The target was an HTH arsR-type domain-containing protein from Micromonosporaceae.

Target sequence: MHERPSGTPPAAETTFALAGAFRALGDPVRLRLLSMIAGAPGGEICVCDLTPAFDLSGPTISHHLRTLREAGLVEAERRASWVYYRPRPEALHRLAEFLQAAEDATSATVH

Starting nanobody, numbered sequentially along the chain: QVQLQESGGGLVQAGGSLRLSCAAAGRSLIGYSVGWFRQAPGKEREFVGTMIVLLDIIYYADSVKGRFIISRDNAKNTVYLQMNSLKPEDTAVYYCAARRFLGVPLSSLDYWGQGTQVTVSS

Structure prediction before any mutation:
Amino acid sequence: MHERPSGTPPAAETTFALAGAFRALGDPVRLRLLSMIAGAPGGEICVCDLTPAFDLSGPTISHHLRTLREAGLVEAERRASWVYYRPRPEALHRLAEFLQAAEDATSATVH
Amino acid sequence: QVQLQESGGGLVQAGGSLRLSCAAAGRSLIGYSVGWFRQAPGKEREFVGTMIVLLDIIYYADSVKGRFIISRDNAKNTVYLQMNSLKPEDTAVYYCAARRFLGVPLSSLDYWGQGTQVTVSS
């Protein structure tokens, strides 16, 4: 299967990737985790600061973070005994563009 | 296309309180992160705190934790900064800013208010 010259994936591959990302976000915990990671003022956040925001075990939070990472929405970096999470901007931009296009259609306005 | 206006600044004695408002027009803030920043004369702009409005996720700078409280009123399309136990070091022009929180990159999409002066006297 050939990649396009512009680097744009074929429509079927784009749909598959979007569905996978939305499936990863189809959970209240993961939706909140992504939001905290993407909104962190320093551009990254330690798992040690994410876990206390939930009434869940550390292993449960780690599982949710792995699901987000495997869906390509976030990336992790180990620094000594600490793990930091960052958003993946390209993946989030793709989701935002999809939702923006849908919103523009319902408002009958192109900005 | 969101327009922001700060209000509520003024002169207050040390130990006092003020509540700043960041009112938005053009679009609902529900899809935005709203941040508070401050700049004292001759100093660089300093982060104060931010709120992801949809989910009430709030971050504060260490210098203001426990004293400042960010809240919102969606019906008025407004985010607030309640400043308690004010110190002379809190004297600055306070700005609110908004950015889309779901992956709209670039500072060119950040929207800033005009600023409101807060002066804390000894």
């Amino acid at each position: 299967m050939h990649e396009r010259p512009s680097g744009t994936p074929p429509a079927a591959e784009t749909t598959f990737a979007l569905a996978g990302a939305f499936r990863a976000l189809g959970d209240p915990v993961r939706l909140r985790l992504l939001s905290m990671i993407a909104g962190a003022p320093g551009g990254e956040i330690c798992v040690c600061d994410l876990t206390p925001a939930f009434d869940l075990s550390g292993p449960t939070i780690s599982h949710h973070l792995r699901t987000l990472r495997e869906a390509g929405l976030v990336e992790a970096e180990r620094r000594a005994s600490w793990v930091y999470y960052r958003p993946r901007p390209e993946a989030l931009h793709r989701l935002a563009e999809f939702l923006q296009a849908a919103e523009d259609a319902t408002s009958a306005t192109v900005h | 296309q969101v327009q922001l206006q700060e209000s509520g600044g003024g002169l207050v004695q040390a130990g006092g309180s003020l509540r700043l408002s960041c009112a938005a027009a053009g679009r609902s803030l529900i899809g935005y992160s709203v941040g508070w920043f401050r700049q004292a004369p001759g100093k660089e702009r300093e982060f104060v705190g931010t709120m992801i409005v949809l989910l009430d996720i709030i971050y504060y700078a260490d210098s203001v934790k426990g004293r400042f409280i960010i809240s919102r009123d969606n019906a008025k399309n407004t985010v607030y900064l309640q400043m308690n136990s004010l110190k002379p070091e809190d004297t600055a022009v306070y700005y609110c800013a908004a950015r889309r929180f779901l992956g709209v990159p670039l500072s060119s999409l950040d929207y800033w208010g005009q600023g409101t002066q807060v002066t804390v006297s000894s």

All structures and binding effects here are model predictions, and experiments might show otherwise.

## Candidate 1: F101L

The binder's Phe101, in CDR3, lightly touched Ser35 and Ala38 on a target helix. In the F101L variant, predicted recognition of the target was far poorer, and the swap was dropped. No reliable pose emerged. The aromatic ring may have helped to shape this version of the loop, since its slight contacts hardly explained such a loss.

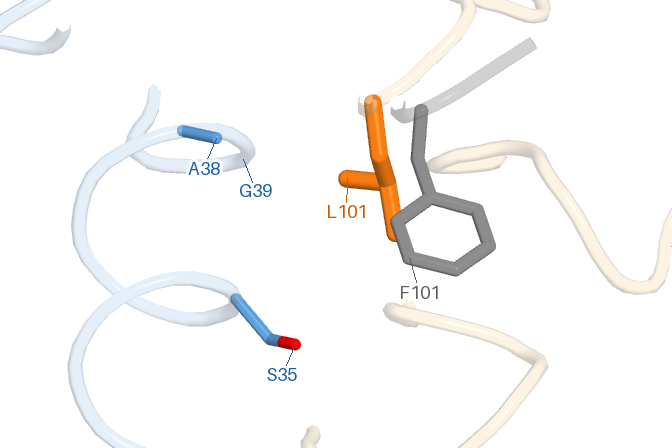
F101L beside target Ser35, Ala38 and Gly39, with the old side chain gray, the new one orange and target residues blue. Dashes in these pictures mark polar contacts in a single prediction; only those that persist from model to model count as bonds in the text.

## Candidate 2: Y59F + G103S

In CDR2, Tyr59 hydrogen-bonded to the backbone of target Met36 and lay against Met36, Ala40, Pro41 and Ile45. Gly103 in CDR3 grazed target Leu92, His93 and Ala96. With both swaps in the sequence, predicted affinity was about the same, and neither was kept. Phe59 lost the hydrogen bond but retained the packing and added target Gly39, while Ser103 made no stable contact. The ring therefore seemed more important than its hydroxyl.

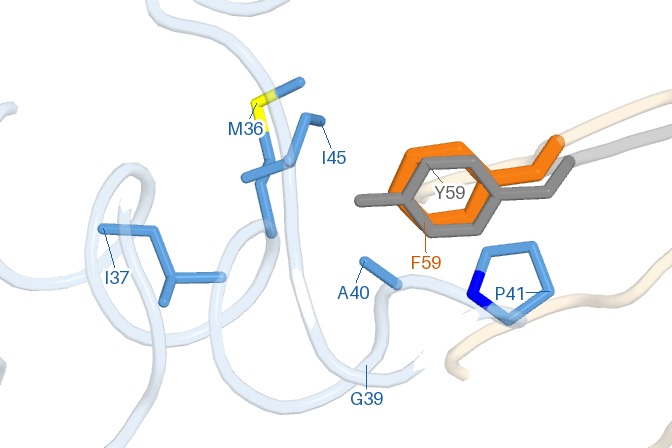
Y59F among target Met36, Ile37, Gly39, Ala40, Pro41 and Ile45.

## Candidate 3: R100L

The binder's Arg100, in CDR3, hydrogen-bonded to the target's Gln100. Relative to the working design, R100L weakened the predicted association, so arginine stayed. Leu100 only brushed the glutamine. A hydrocarbon side chain cannot hydrogen-bond to an amide, which probably accounted for the loss.

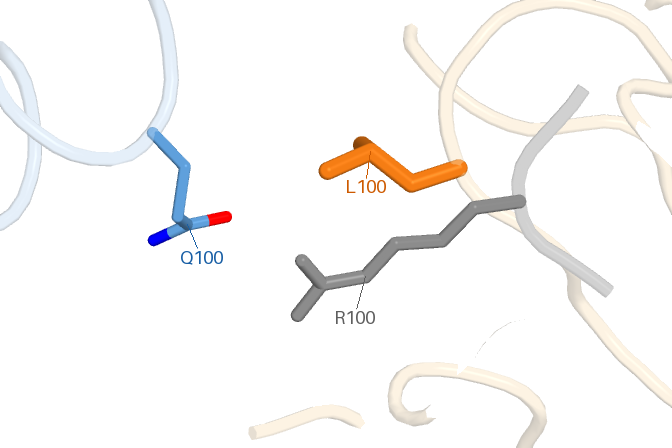
R100L near the target's Gln100.

## Candidate 4: I52V + L55F

In CDR2, Ile52 rested against target Ser35 and Gly39, and Leu55 made a backbone hydrogen bond to target Arg32. In the double variant, predicted recognition was better, and it became the working design. The smaller Val52 only skimmed Ser35 and Gly39, while Phe55 kept the hydrogen bond and added packing against Ser35. The pair may have fitted the helix better, but neither swap could be credited alone.

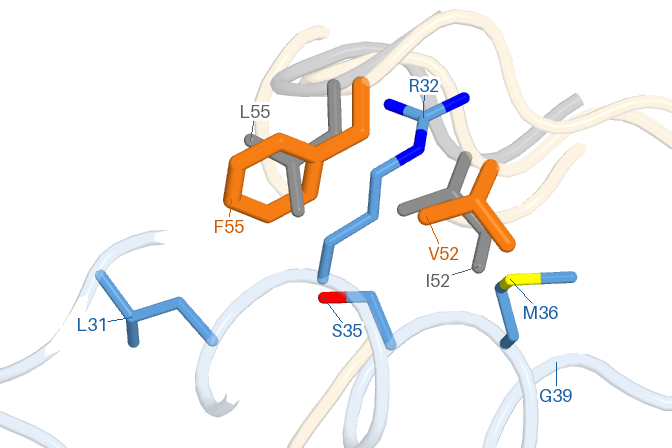
L55F and I52V beside target Leu31, Arg32, Ser35, Met36 and Gly39.

## Candidate 5: I57Q + R99Y

Ile57 in CDR2 sat against target Arg32, Ser35 and Met36, and Arg99 in CDR3 hydrogen-bonded to the backbone of target Ala38. Once both swaps were in, predicted affinity was far lower, and they were discarded. The binder could not be placed with confidence. Glutamine made a hydrophobic contact polar, and tyrosine removed a flexible hydrogen-bond donor; either could have been responsible.

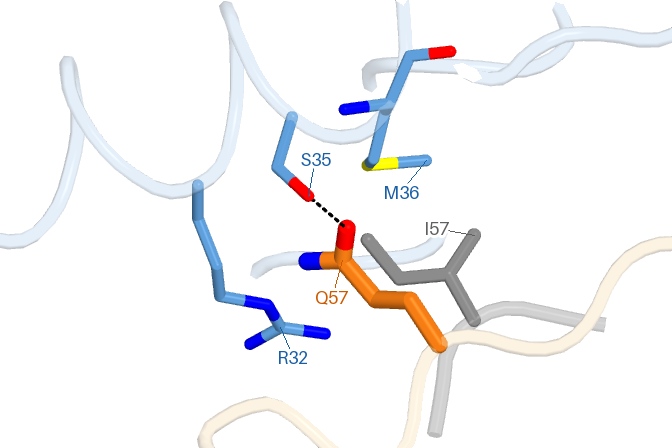
I57Q with target Arg32, Ser35 and Met36.

## Candidate 6: F55I + L102S + L106P

Phe55 met target Arg32 and Ser35, while in CDR3 Leu102 leaned on target Leu92 and Leu106 on target Pro89. Relative to the working design, these swaps greatly weakened the predicted association and were rejected. No dependable pose remained. Serine gave up hydrophobic surface, proline restricted the backbone and isoleucine replaced a flat ring, so there were several plausible causes.

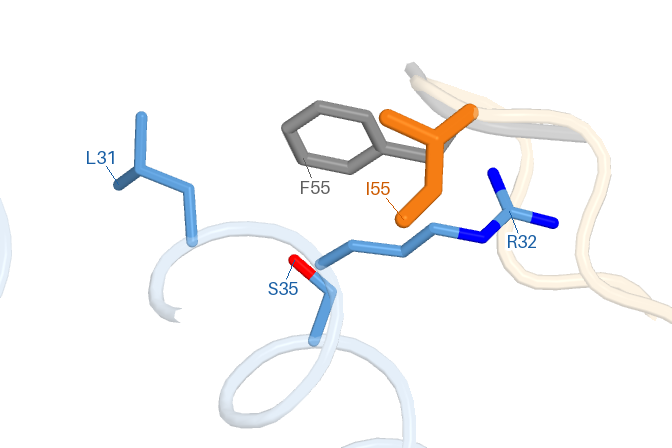
F55I with target Leu31, Arg32 and Ser35.

## Candidate 7: F101W + L102T + L106Y

Phe101 now lay against target Ser35, with Leu102 and Leu106 still on target Leu92 and Pro89. In this variant, predicted recognition was poorer, and the working design stood. Trp101 contacted both Ser35 and Ala38, but Thr102 left Leu92 and merely grazed target Ala38 and Pro87, and Tyr106 found no steady partner. Losing the leucine contacts may have outweighed anything the larger ring offered.

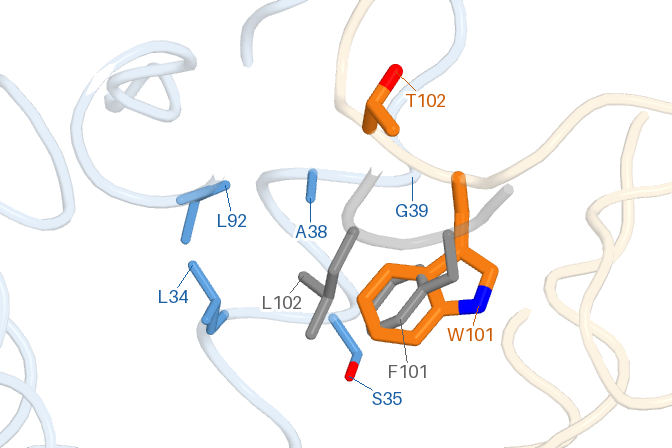
F101W and L102T near target Leu34, Ser35, Ala38, Gly39 and Leu92.

## Candidate 8: S33I + F101L + S107R

Neither Ser33 in CDR1 nor Ser107 in CDR3 had a stable target contact, and Phe101 rested on target Ser35. Once these swaps were in the sequence, predicted affinity was higher, and all were carried forward. Ile33 lightly touched target Ala38 and Gly39, Leu101 stayed against Ser35, and Arg107 made no lasting contact. Isoleucine may have added useful nonpolar surface, although its effect was not isolated. F101L had been very costly on its own in the starting design, so its effect apparently depended on the surrounding sequence.

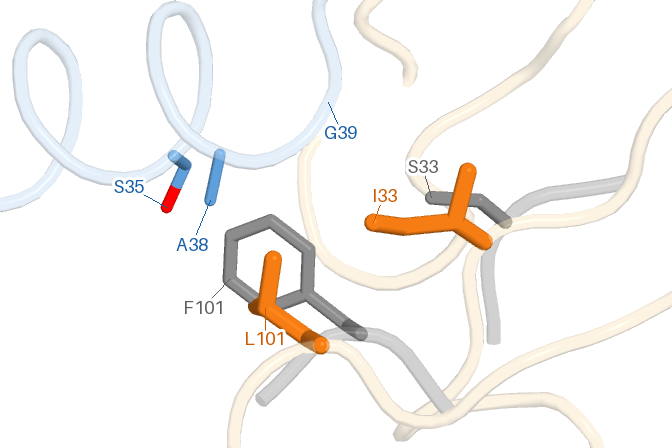
F101L and S33I beside target Ser35, Ala38 and Gly39.

## Candidate 9: F55L

Phe55 made its backbone hydrogen bond to target Arg32 and lay against Ser35. Relative to the working design, returning to leucine left the predicted association essentially unaltered, and phenylalanine was retained. Leu55 preserved the hydrogen bond but lost the Ser35 packing. In this background, the ring's extra contact seemed to contribute little.

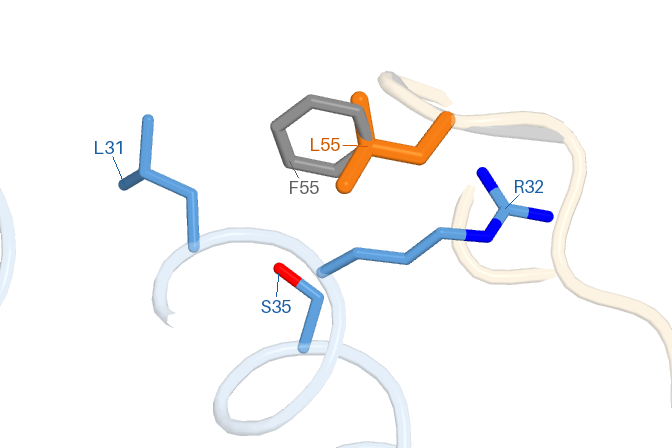
F55L with target Leu31, Arg32 and Ser35.

## Candidate 10: T50G + F55R + P105R

Thr50 in CDR2 contacted target Pro41, Phe55 met target Arg32 and Ser35, and Pro105 in CDR3 sat against target Pro89. In this variant, predicted recognition was far poorer, and the swaps were dropped. The modelled pose was too uncertain to interpret. Arg55 would have brought positive charge close to Arg32, but removing the threonine side chain or the rigid proline could also have hurt.

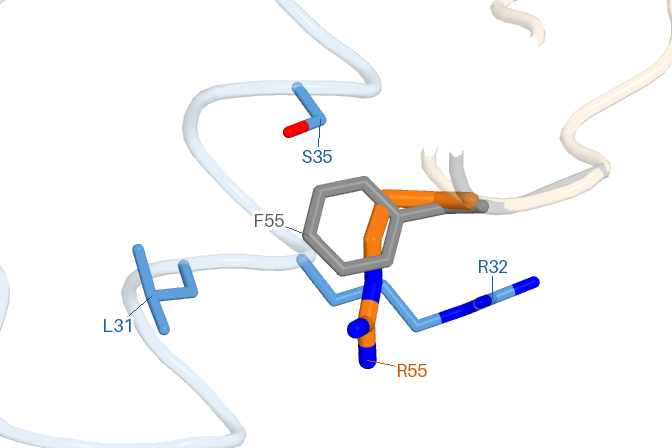
F55R with target Leu31, Arg32 and Ser35, the variant laid onto the earlier design's pose.

## Candidate 11: V52T + F55K + I57T

These CDR2 residues lined one target helix: Val52 lightly at Ser35 and Gly39, Phe55 at Arg32 and Ser35, and Ile57 at Arg32, Ser35 and Met36. With the swaps in place, predicted affinity was much lower, and none was adopted. No credible pose was found. Together they made a hydrophobic face polar and put a lysine near Arg32, which probably suited this helix poorly.

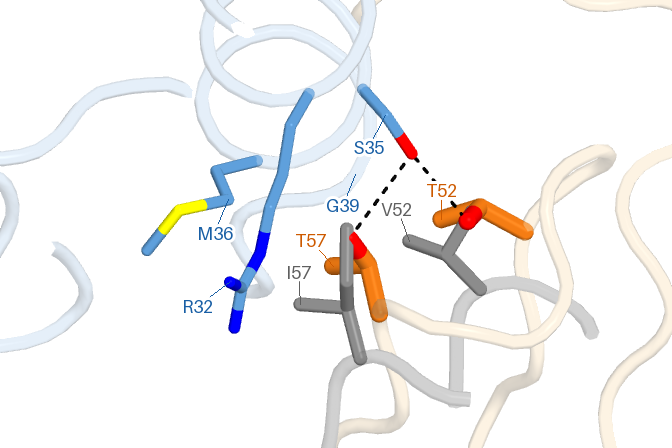
I57T and V52T with target Arg32, Ser35, Met36 and Gly39.

## Candidate 12: I57L + V104K

Ile57 covered target Arg32, Ser35 and Met36, and Val104 in CDR3 rested against target His93. Relative to the working design, the pair sharply weakened the predicted association and was set aside. The binder again lacked a trustworthy pose. Leucine is as hydrophobic as isoleucine but branches differently, so either its shape or the charge of Lys104 may have been at fault.

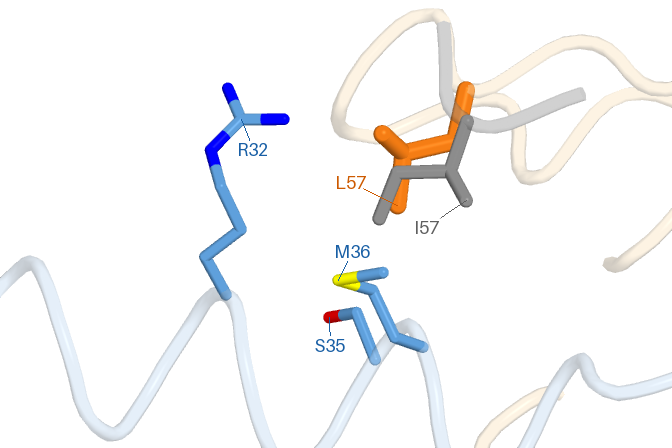
I57L with target Arg32, Ser35 and Met36.

## Candidate 13: I30S

Ile30 in CDR1 had no steady contact with the target. In the I30S variant, predicted recognition was better, and this became the working design. Ser30 made no stable contact either, so its contacts did not explain the gain. A small polar residue may have suited the loop's conformation or solvent exposure better.

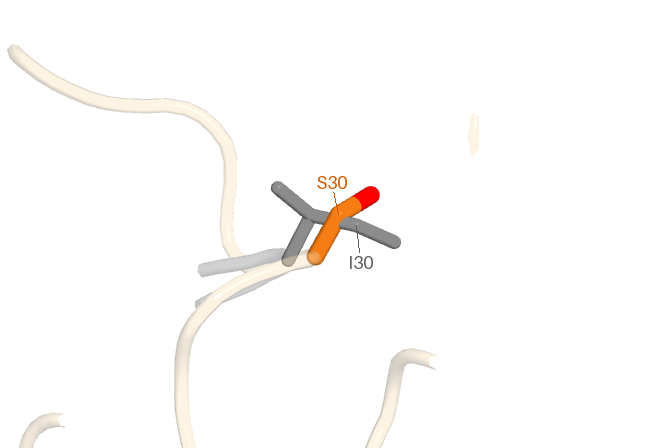
I30S, with no target residue close enough to be drawn.

## Candidate 14: I58T

Ile58 lay between two contacting CDR2 residues but had no stable target partner itself. Once I58T was in the sequence, predicted affinity was about the same, and the swap was not kept. Thr58 likewise stayed clear of the target, which probably explained the tolerance. Elsewhere, the binder's Val104 lost its contact with target His93 at no evident cost.

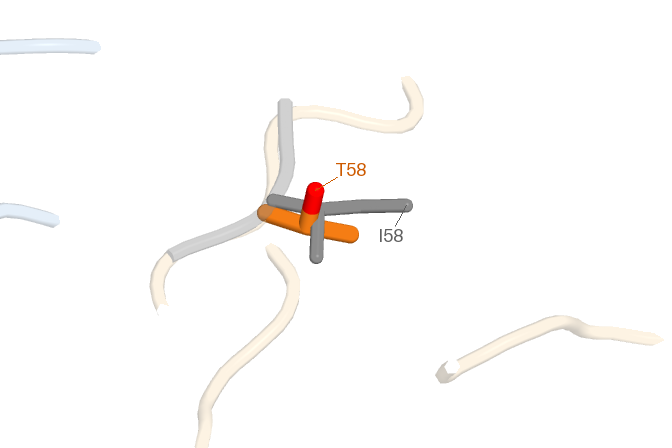
I58T, with no target residue in range.

## Candidate 15: L109Y

Leu109 in CDR3 made no lasting target contact. Relative to the working design, L109Y did not appreciably alter the predicted association, so leucine stayed. Tyr109 did not engage the target either, although the binder's Leu106 gained a contact with target Pro87. The loop may have shifted slightly without benefit.

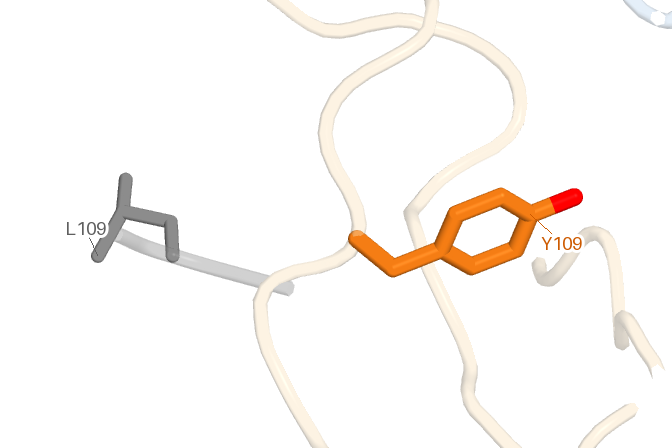
L109Y, with the old binder laid onto the new pose and no target residue close enough to show.

## Candidate 16: I58T + L106R + S108G

Ile58, Leu106 and Ser108 all lacked steady target contacts in the working design, Leu106 having left its earlier place against target Pro89. In this variant, predicted recognition was intact but no better, and the swaps were not adopted. None of the new residues engaged the target. Position 106 presumably had enough solvent exposure by now to accept a charge.

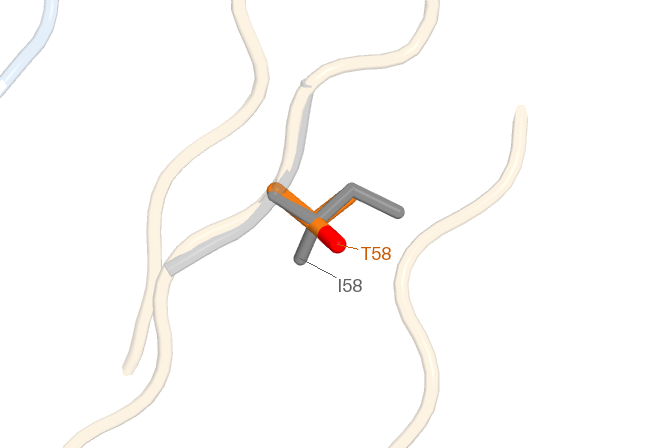
I58T, with no target residue near enough to appear.

## Candidate 17: L101Q

Leu101 by now only brushed target Ser35 and Ala38. Once L101Q was in the sequence, predicted affinity was lower, and leucine was retained. Gln101 formed a hydrogen bond to Ser35, while the binder's Val104 lost contact with target His93. The new bond may not have repaid the cost of taking a polar amide out of water. The Val104 contact was a less likely cause, having also vanished with I58T alone.

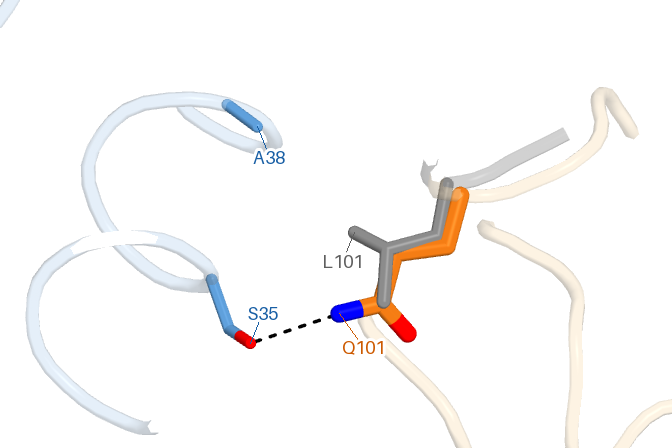
L101Q beside target Ser35 and Ala38.

## Candidate 18: S108G + L109Y

Neither Ser108 nor Leu109 held a stable contact with the target. Relative to the working design, the pair left the predicted association about the same and was not carried forward. Gly108 and Tyr109 also stayed out of the interface, and Val104 again parted from target His93, further suggesting that this contact was dispensable.

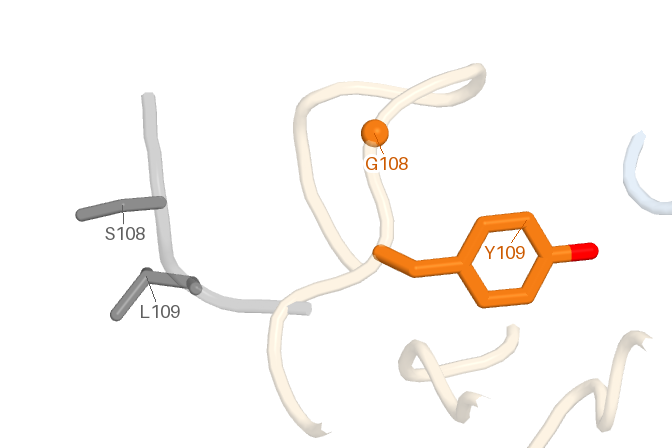
S108G and L109Y, with the old binder laid onto the new pose and no target residue in range.

## Candidate 19: L106R + S108G + L109Y

Leu106, Ser108 and Leu109 were all without steady target partners. In this variant, predicted recognition was essentially unchanged, and the working design stood. The replacements formed no stable contacts. This end of CDR3 accepted changes in charge, flexibility and size, probably because it lay outside the interface.

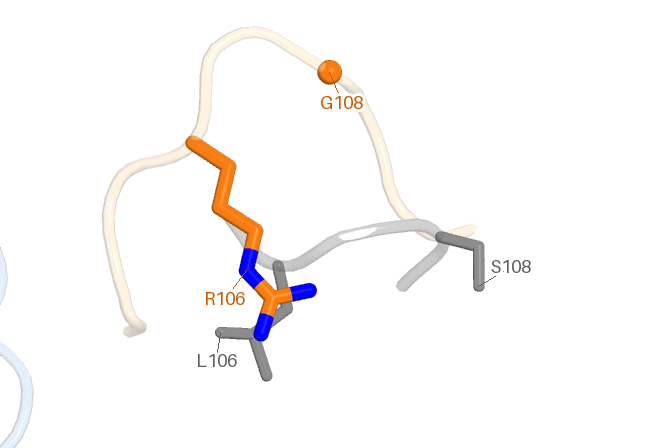
L106R and S108G, with the old binder laid onto the new pose and no target residue close enough to be drawn.

## The final design

The best design was candidate 13, which carried I30S + S33I + I52V + L55F + F101L + S107R. It was predicted to bind far better than the starting nanobody, with moderate confidence in the modelled interface.

Final sequence: QVQLQESGGGLVQAGGSLRLSCAAAGRSLSGYIVGWFRQAPGKEREFVGTMVVLFDIIYYADSVKGRFIISRDNAKNTVYLQMNSLKPEDTAVYYCAARRLLGVPLRSLDYWGQGTQVTVSS

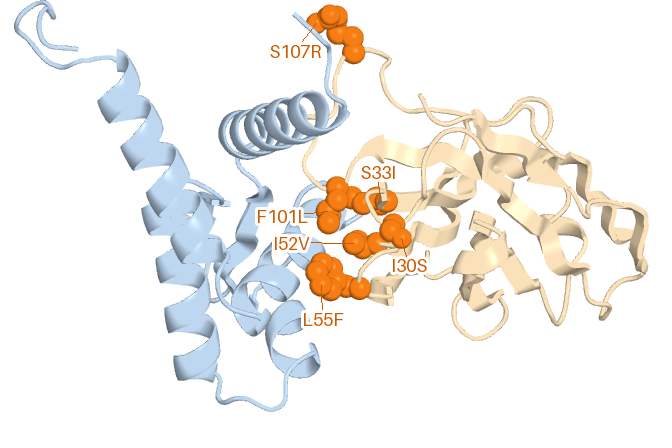
The whole final complex, with the target pale blue, the binder pale orange and side chains that differ from the start as orange spheres.

## What the target wants from a binder

The predictions favored a largely hydrophobic face against the target helix from Arg32 to Gly39 and the loop after it. The binder's Phe55 and Ile57 covered the Arg32 end, Ile33 met Gly39, Tyr59 spanned Gly39, Ala40, Pro41 and Ile45, and framework Phe47 rested on Pro41. Position 55 accepted phenylalanine or leucine, both keeping the backbone hydrogen bond to Arg32, and position 59 accepted either aromatic residue tried. Isoleucine was the safest choice at 57, although its replacements always came with other swaps.

Polar contacts supplemented this face. The binder's Tyr59 and Arg99 hydrogen-bonded to the backbone of target Met36 and Ala38, respectively, and its Arg27 formed a salt bridge with target Glu103. The predictions also preferred arginine to leucine at binder position 100, leucine to glutamine at 101, and serine to isoleucine at 30, away from the target. Positions 58, 106, 108 and 109 tolerated change in the final background without gain.

The predictions argued against positive charge at 55, polar residues at 52 and 57, and replacing the nonpolar residues at 102, 104 and 105 with polar ones, though all these warnings came from combined swaps. They also showed that a new hydrogen bond did not guarantee improvement, and that a swap that was costly in one sequence could belong to a better design in another.